# Designing a nanobody against a YCII-related protein

A proline, its side chain closed into a rigid ring, sits in a strand of the target, a YCII-related domain-containing protein from Bacteroidota. The sequence shown may be just one domain of that protein.

Target sequence: MKKLLLVILLTGFAIASYAQDQREFSYTEGDTTYVMKRYVFMLLNKGETRSQDSTEAAKIQEQHLAHLNKLSEMGKLIVAGPFEEGGDHRGLLIFDVATVEEALKLEAEDPAVKTGRLSMEAFFWWGAKGTVIR

Starting nanobody (VHH): QVQLVESGGGLVQPGGSLRLSCAASRSLSSFWQVGWYRQAPGKERESVASHVIGEGIKYADSVKGRFTISRDNAKNTVYLQMNSLKPEDTAVYYCTTWDLRSIKFSWGQGTQVTVSS

The two are predicted to dock like this:
């Protein structure tokens, strides 16, 4: 289901506006223009195939981190963060890509996903450019 | 842009000990993961020990109880204390870091450990 961008009414000095790209919209508050952008948020969860011994699991982890580095160098993956141990949710990724399908295809090549140690869930997510975890 | 320089390798008899050091060009607190890998001739590289923020310290089964990873944040240095060394521990040992901010996995050039019988 395609999410419809809701124009937010702003009080005071704010002006709501649309970017022509469905992935971005901007608005002005006072003299400052803010840009909201649609990213793909992905959860990496424990997968169904976790029978690898500690040696093989460590190899898969190295390859996983190398894959994330590769996606970052391509400009596709912009945030990666692990969850603390003790749960089924292992980490989050934020992709700067146009579709959920593209993010899923890029991360499907991750050896941790291929081996079944991790599984993926992905969602469109709106965030402010430049303000994220800083 | 992160530089990692390993030292402390060498030739040692079985049952002996070595302490490896890895000097980082950046604060260790900036890395989500720091660790040690090794690669023996003709074999694939394998993780030996790692310290992961939020998850703690992990060791390969083959080194548990014999090897200890530690660090000195003031010196930006990661250590691997290797005790009760075996010929099977012979390898080039690499220091590694993972930086969440740049999403970058970094490696040093390695230091040779040889355990001769």

All structures and binding effects described here are computed predictions, not measurements. Residues are numbered sequentially along each chain, without an antibody numbering scheme. Each step changes the best design so far and is compared with it. CDR1, CDR2 and CDR3 are the nanobody's variable loops.

## Step 1: Leu100→Tyr and Phe105→Leu

Q: What happens when the binder's CDR3 gains an aromatic ring at position 100 and gives one up at 105?

A: The pair is predicted to be harmful, and the starting design stays. Neither version can be placed reliably on the target, so contacts offer no explanation.

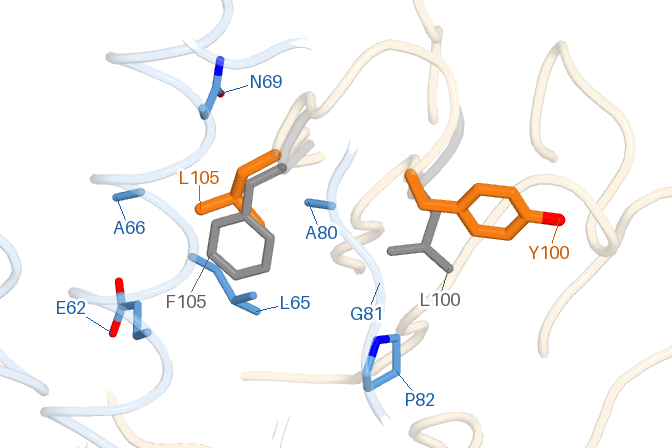
Leu100→Tyr and Phe105→Leu near target Leu65, Ala66 and Pro82, with old side chains gray, new ones orange and target residues blue. The close-ups each come from a single predicted structure, whose polar contacts are dashed; a bond that most other predictions lack is treated as absent in the text.

## Step 2: Phe105→Glu

Q: How does an acid fare in place of this CDR3 ring?

A: The change is predicted to be deleterious and is dropped. The binder's placement remains uncertain, so the loss cannot be traced to a contact.

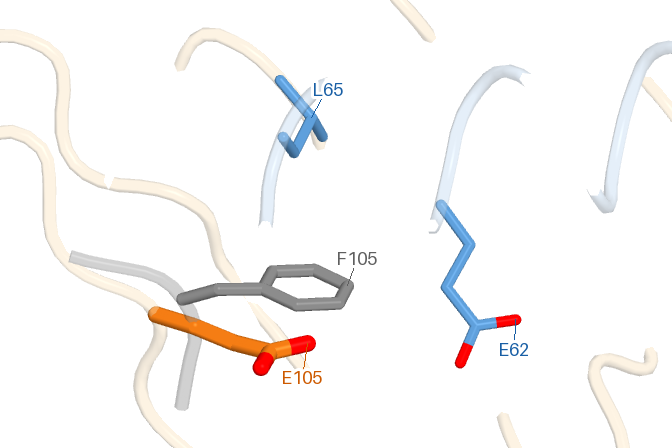
Phe105→Glu with target Glu62 and Leu65.

## Step 3: Ile103→Val

Q: What comes of trimming one carbon from this CDR3 side chain?

A: The modelled interaction gets weaker, and Ile103 stays. Again there is no dependable binding arrangement to interpret.

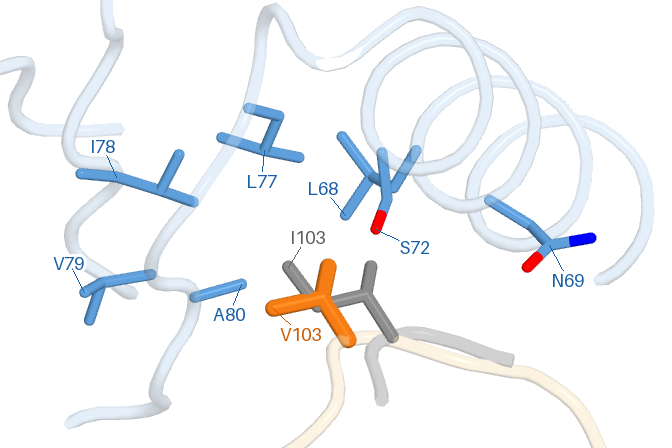
Ile103→Val with target Leu68, Asn69, Ser72 and Val79.

## Step 4: Ile53→Met and Gly54→Glu

Q: What do a flexible hydrophobic side chain and an acid do together in CDR2?

A: The modelled interface improves, and both changes carry forward. The binder now settles into a defined position. Its Met53 rests against target Pro82 and forms a backbone-to-backbone hydrogen bond with target Glu85. Binder Glu54 lies against target Pro82 and Arg90, and its backbone hydrogen-bonds to that arginine. Hydrophobic packing and backbone pairing plausibly anchor the loop, though neither change can be credited alone.

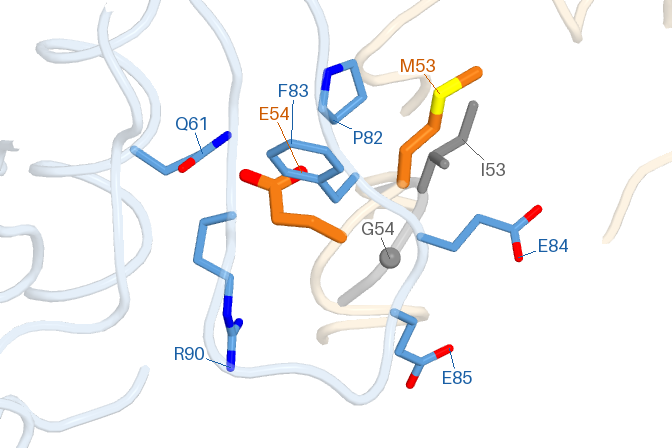
Ile53→Met and Gly54→Glu near target Pro82, Glu85 and Arg90, with the old binder laid onto the new pose.

## Step 5: Ile103→Gly and Phe105→Glu

Q: What if CDR3 loses one side chain and takes an acid at another position?

A: The pair is predicted to be very harmful and is discarded. Binder Ile103 had touched target Leu68, Ser72 and Val79, with a backbone hydrogen bond to Asn69. Binder Phe105 had covered target Glu62, Leu65 and Ala66. The variant has no reliable placement. Glycine removes packing surface and glutamate could repel target Glu62, so either may contribute.

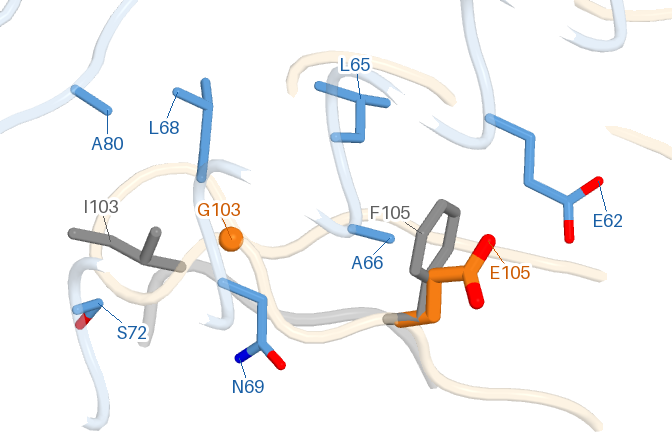
Ile103→Gly and Phe105→Glu near target Glu62, Leu65 and Leu68, with the variant laid onto the earlier pose.

## Step 6: Lys58→Tyr

Q: How does the design respond to tyrosine in place of a CDR2 lysine?

A: The change is predicted to be beneficial and is kept. Binder Lys58 had no consistent partner, whereas Tyr58 leans on target Ala57 and Ala58 and hydrogen-bonds to target Arg117. A broad ring probably suits the small alanines of this helix.

Other contacts shift too. Binder Glu55 gains a salt bridge to target Arg117, and the backbone of binder Tyr59 hydrogen-bonds to target Ser54. Binder Asp61 loses its bond to that serine and approaches the like-charged target Asp53, while binder Gln33 loses its hydrogen bond to target Gln61.

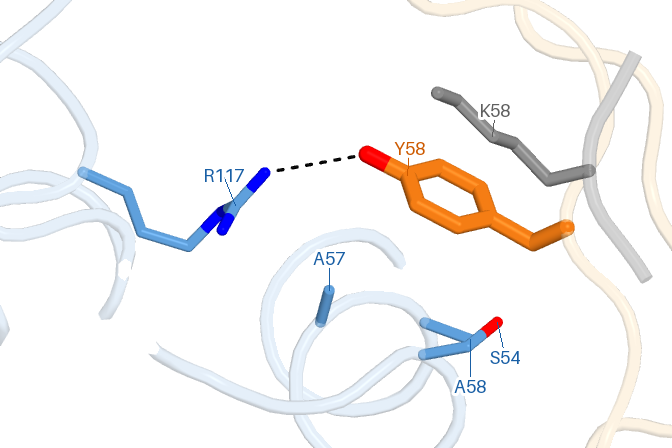
Lys58→Tyr with target Ala57, Ala58 and Arg117.

## Step 7: Glu55→Leu

Q: What follows when this CDR2 acid becomes hydrophobic?

A: The modelled interface deteriorates sharply, so Glu55 stays. It had formed salt bridges with target Arg50, Arg90 and Arg117, and with leucine the binder's position becomes uncertain. This design appears to depend on an acid facing those positive charges.

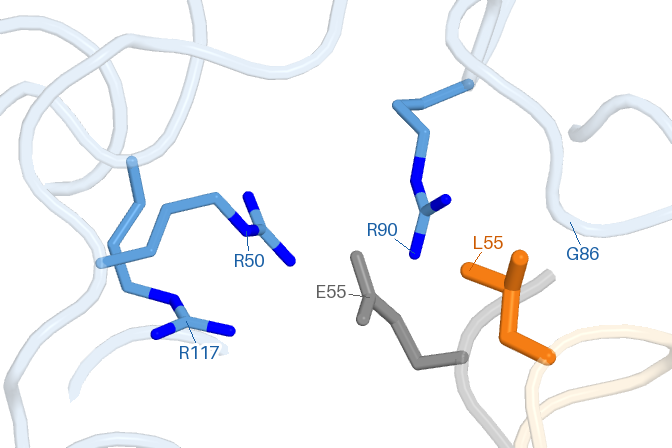
Glu55→Leu near target Arg50, Arg90 and Arg117, with the variant laid onto the earlier pose.

## Step 8: Tyr59→Phe

Q: What is the effect of removing this CDR2 hydroxyl?

A: The change is predicted to be neutral, and Tyr59 is retained. Either binder residue hydrogen-bonds to target Ser54 through its backbone, which likely explains why the hydroxyl matters little.

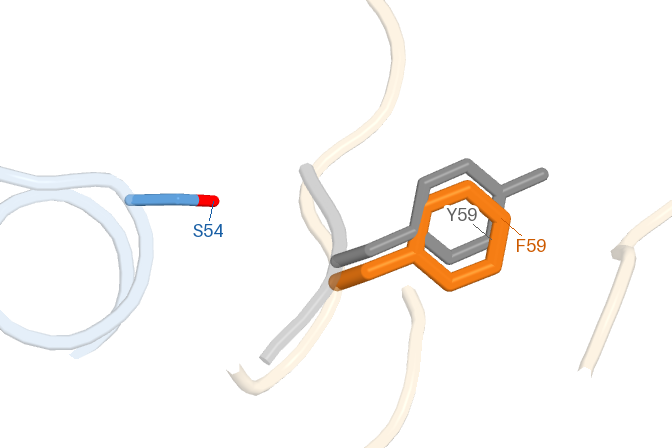
Tyr59→Phe with target Ser54.

## Step 9: Trp32→Leu

Q: How does leucine compare with tryptophan in CDR1?

A: The modelled interaction gets weaker, and Trp32 stays. The tryptophan spans target Leu65 and Leu68 on a helix and Ala80, Gly81 and Pro82 on a strand. Leucine reaches only Leu65 and Pro82, suggesting that it is too small for the space.

Binder Ile103 picks up target Leu77 and Ala80, but binder Glu55 loses its salt bridge to target Arg50, and binder Tyr59 its bond to target Ser54. Binder Asp61 also moves away from target Asp53.

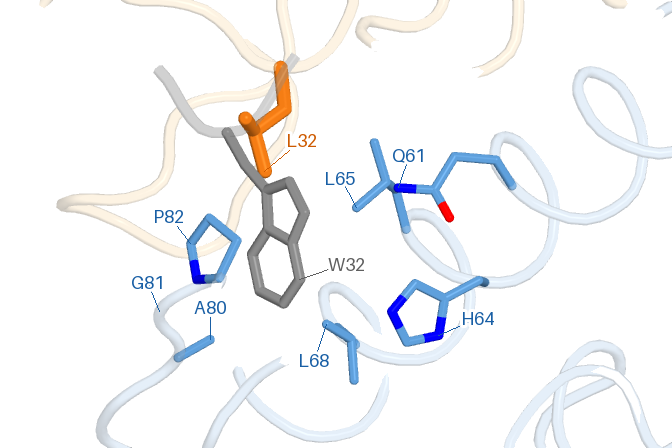
Trp32→Leu with target Leu65, Leu68, Ala80, Gly81 and Pro82.

## Step 10: Tyr58→Arg

Q: What does arginine do at this CDR2 position?

A: It is predicted to be deleterious, so Tyr58 remains. Binder Arg58 only grazes target Gln61, giving up the contacts with target Ala57 and Ala58 and the hydrogen bond to Arg117. With lysine also faring worse than tyrosine, a ring seems to fit here better than a long, positive side chain.

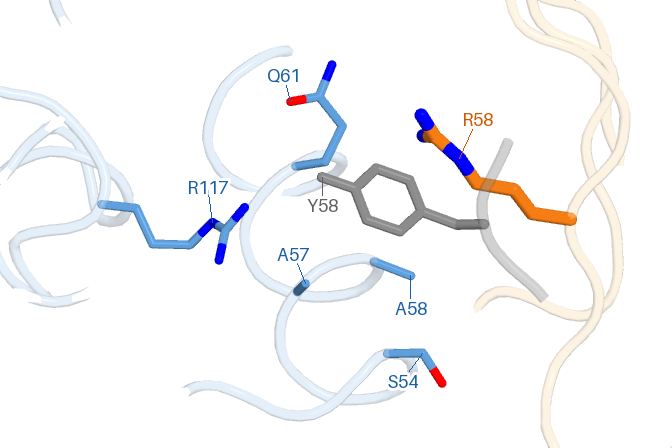
Tyr58→Arg with target Ala57, Ala58, Gln61 and Arg117.

## Step 11: Ile103→Leu

Q: What happens when this CDR3 side chain keeps its size but moves its branch?

A: The change is predicted to be helpful and carries forward. Binder Leu103 preserves the backbone hydrogen bond to target Asn69 and the contact with Ser72, while trading target Leu68 and Val79 for Ala80. Its shape may fit better between helix and strand, although the contacts alone do not explain the gain.

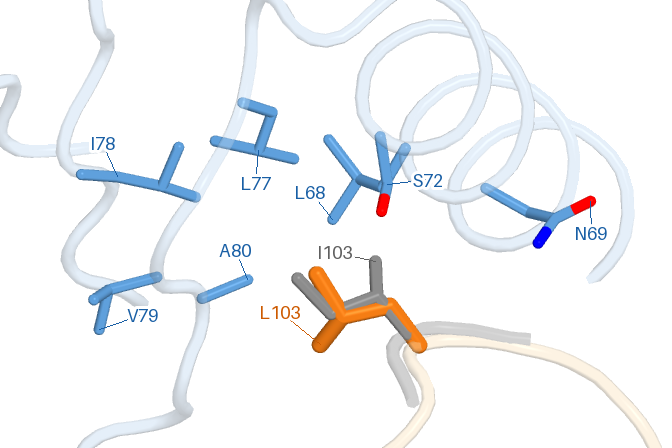
Ile103→Leu with target Leu68, Asn69, Ser72, Val79 and Ala80.

## Step 12: Val52→Asp and Glu55→Leu

Q: What if CDR2 gains an acid at position 52 while giving one up at 55?

A: The modelled interaction gets much stronger, and both changes are kept. Binder Val52 simply touched target Gln61, whereas Asp52 also hydrogen-bonds to it. Binder Leu55 lies against the same glutamine, and the salt bridges from position 55 disappear.

Binder Glu54 leaves target Pro82, gaining a hydrogen bond to target Gln61 and a salt bridge with Arg90. Binder Trp32 now reaches target His64, while binder Tyr58 loses target Ala57 and Arg117.

Leu55 by itself was predicted to be very harmful in step 7, so context matters. The loop seems to reorganize around target Gln61, with binder Glu54 taking over some of the charge pairing. Asp52 is not tested alone, so the gain belongs to the pair.

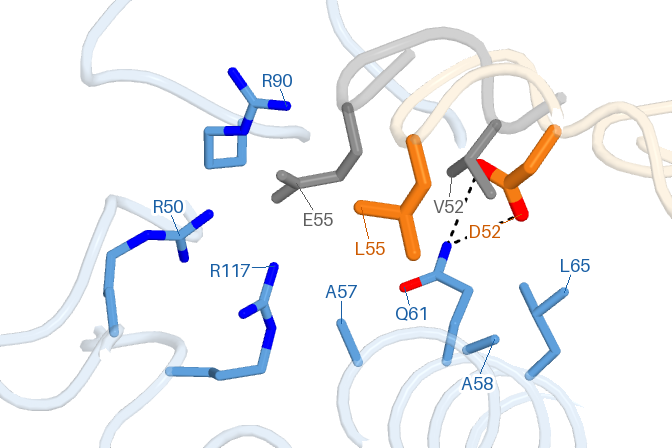
Val52→Asp and Glu55→Leu with target Arg50, Gln61, Arg90 and Arg117.

## Step 13: Met53→Leu

Q: How does a branched hydrophobic residue compare with methionine in CDR2?

A: The change is predicted to be harmless but brings no clear gain, so Met53 stays. Both binder residues rest on target Pro82, whose ring apparently accepts either nonpolar partner.

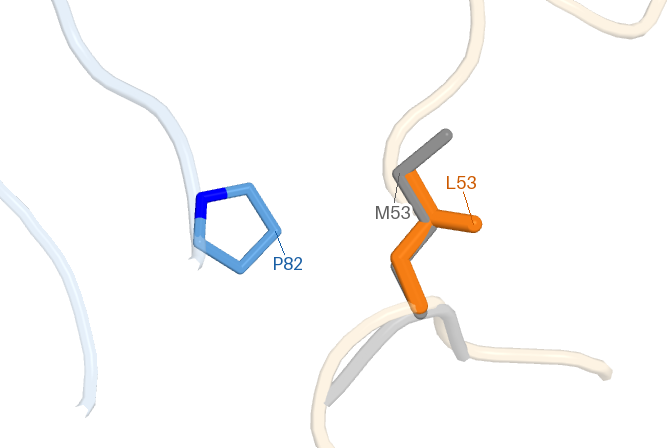
Met53→Leu with target Pro82.

## Step 14: Asp52→Arg

Q: What results from reversing this CDR2 charge?

A: The modelled interface deteriorates greatly, and Asp52 is retained. The aspartate had nestled against target Gln61 and hydrogen-bonded to it, while the variant cannot be placed with confidence. Arginine may be too long for the spot, and it cannot accept hydrogen bonds as a carboxylate does.

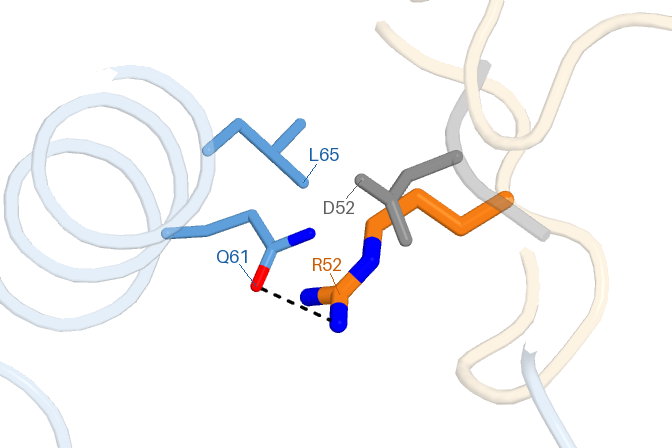
Asp52→Arg with target Gln61 and Leu65.

## Step 15: Leu100→Glu

Q: How does glutamate fare at this CDR3 position?

A: It is predicted to be strongly deleterious, and Leu100 stays. The leucine only brushes target Ala80, Gly81 and Pro82. Binder Glu100 presses against that proline, while binder Trp32 loses target His64. The likely cost is an unpaired charge against a nonpolar surface, so closer contact need not help.

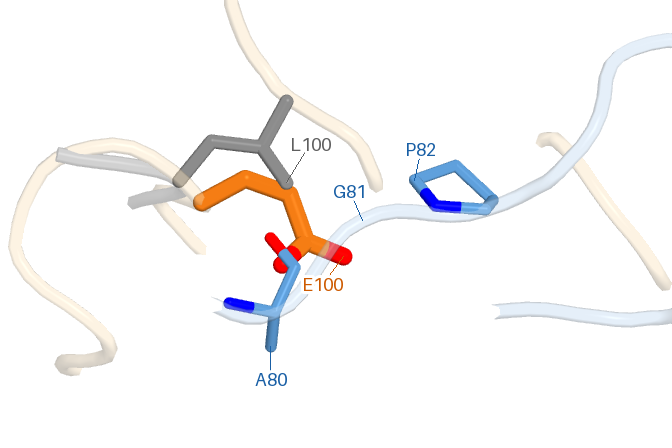
Leu100→Glu with target Ala80, Gly81 and Pro82.

## Step 16: Trp32→Asp and Phe105→Met

Q: What happens when aspartate and methionine replace aromatic residues in CDR1 and CDR3?

A: The modelled interaction gets far weaker, and neither change is kept. Binder Trp32 had bridged target His64, Leu65 and Leu68 to the Ala80–Pro82 strand, and binder Phe105 had covered target Leu65 and Ala66. The variant has no dependable placement. A small acid seems a poor substitute for tryptophan, in keeping with step 9, but methionine's share is unknown.

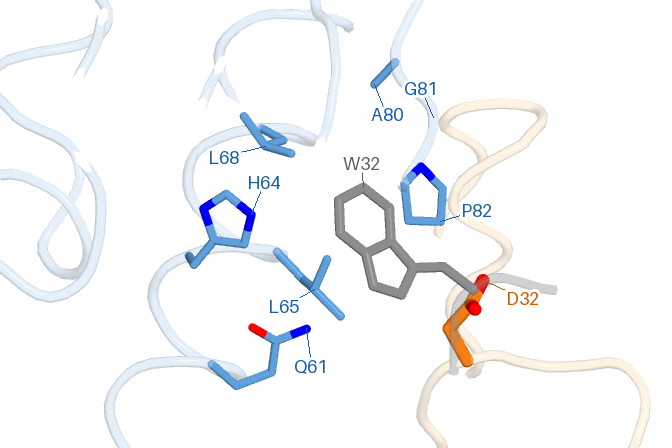
Trp32→Asp with target His64, Leu65, Leu68 and Pro82.

## Step 17: Asp52→Ile and Trp98→Arg

Q: What comes of making CDR2 position 52 hydrophobic and CDR3 position 98 positive?

A: The pair is predicted to be very harmful and is dropped. Binder Asp52 had hydrogen-bonded to target Gln61. Binder Trp98 had lain against target Leu65 and Leu68, hydrogen-bonding to the backbone of Leu65. The binder's position is now uncertain. Isoleucine's side chain cannot hydrogen-bond and arginine brings charge to a hydrophobic patch, so either could be responsible.

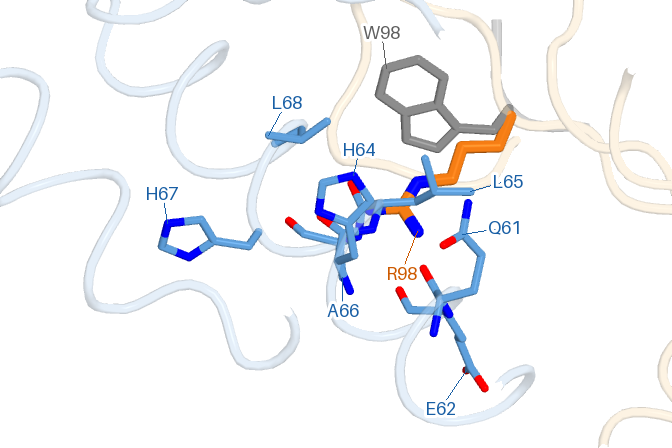
Trp98→Arg near target Leu65 and Leu68, with the variant laid onto the earlier pose.

## The resulting design

The best design overall comes from step 12. It carries Val52→Asp, Ile53→Met, Gly54→Glu, Glu55→Leu, Lys58→Tyr and Ile103→Leu. Its interface is confidently modelled and predicted to be far better than that of the starting design.

Final sequence: QVQLVESGGGLVQPGGSLRLSCAASRSLSSFWQVGWYRQAPGKERESVASHDMELGIYYADSVKGRFTISRDNAKNTVYLQMNSLKPEDTAVYYCTTWDLRSLKFSWGQGTQVTVSS

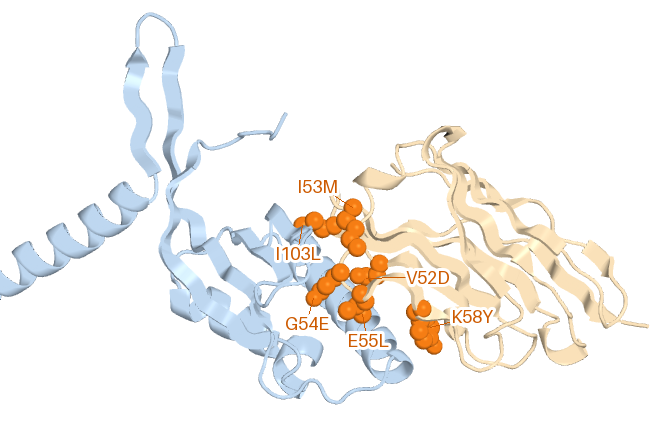
The whole final complex, with the target pale blue, the binder pale orange and side chains that differ from the start as orange spheres.

## What this target wants from a binder

The predictions favor large nonpolar side chains over target Leu65, Leu68 and the Ala80–Pro82 strand. Binder Trp32 spans helix and strand, while Trp98 and Phe105 cover the helix. Leucine is the preferred residue tried at binder position 103, where it finally meets target Ser72 and Leu77 through Ala80. At binder position 53, methionine or leucine suits target Pro82.

Around target Gln61 and Arg90, the predictions favor binder Asp52 and Glu54 as acidic partners, with Leu55 alongside. Binder Tyr58 supplies a ring against target Ser54, Thr55 and Ala58, while position 59 tolerates tyrosine or phenylalanine. In the binder's framework, Tyr37 hydrogen-bonds to target Glu62 and Arg45 forms a salt bridge with it, though neither is varied.

The predictions argue against smaller side chains at binder positions 32 and 103, glutamate at 100 or 105, and arginine at 52 or 58. They also disfavor replacing Glu55 with leucine on its own, since that change is part of a predicted gain only when paired with Asp52.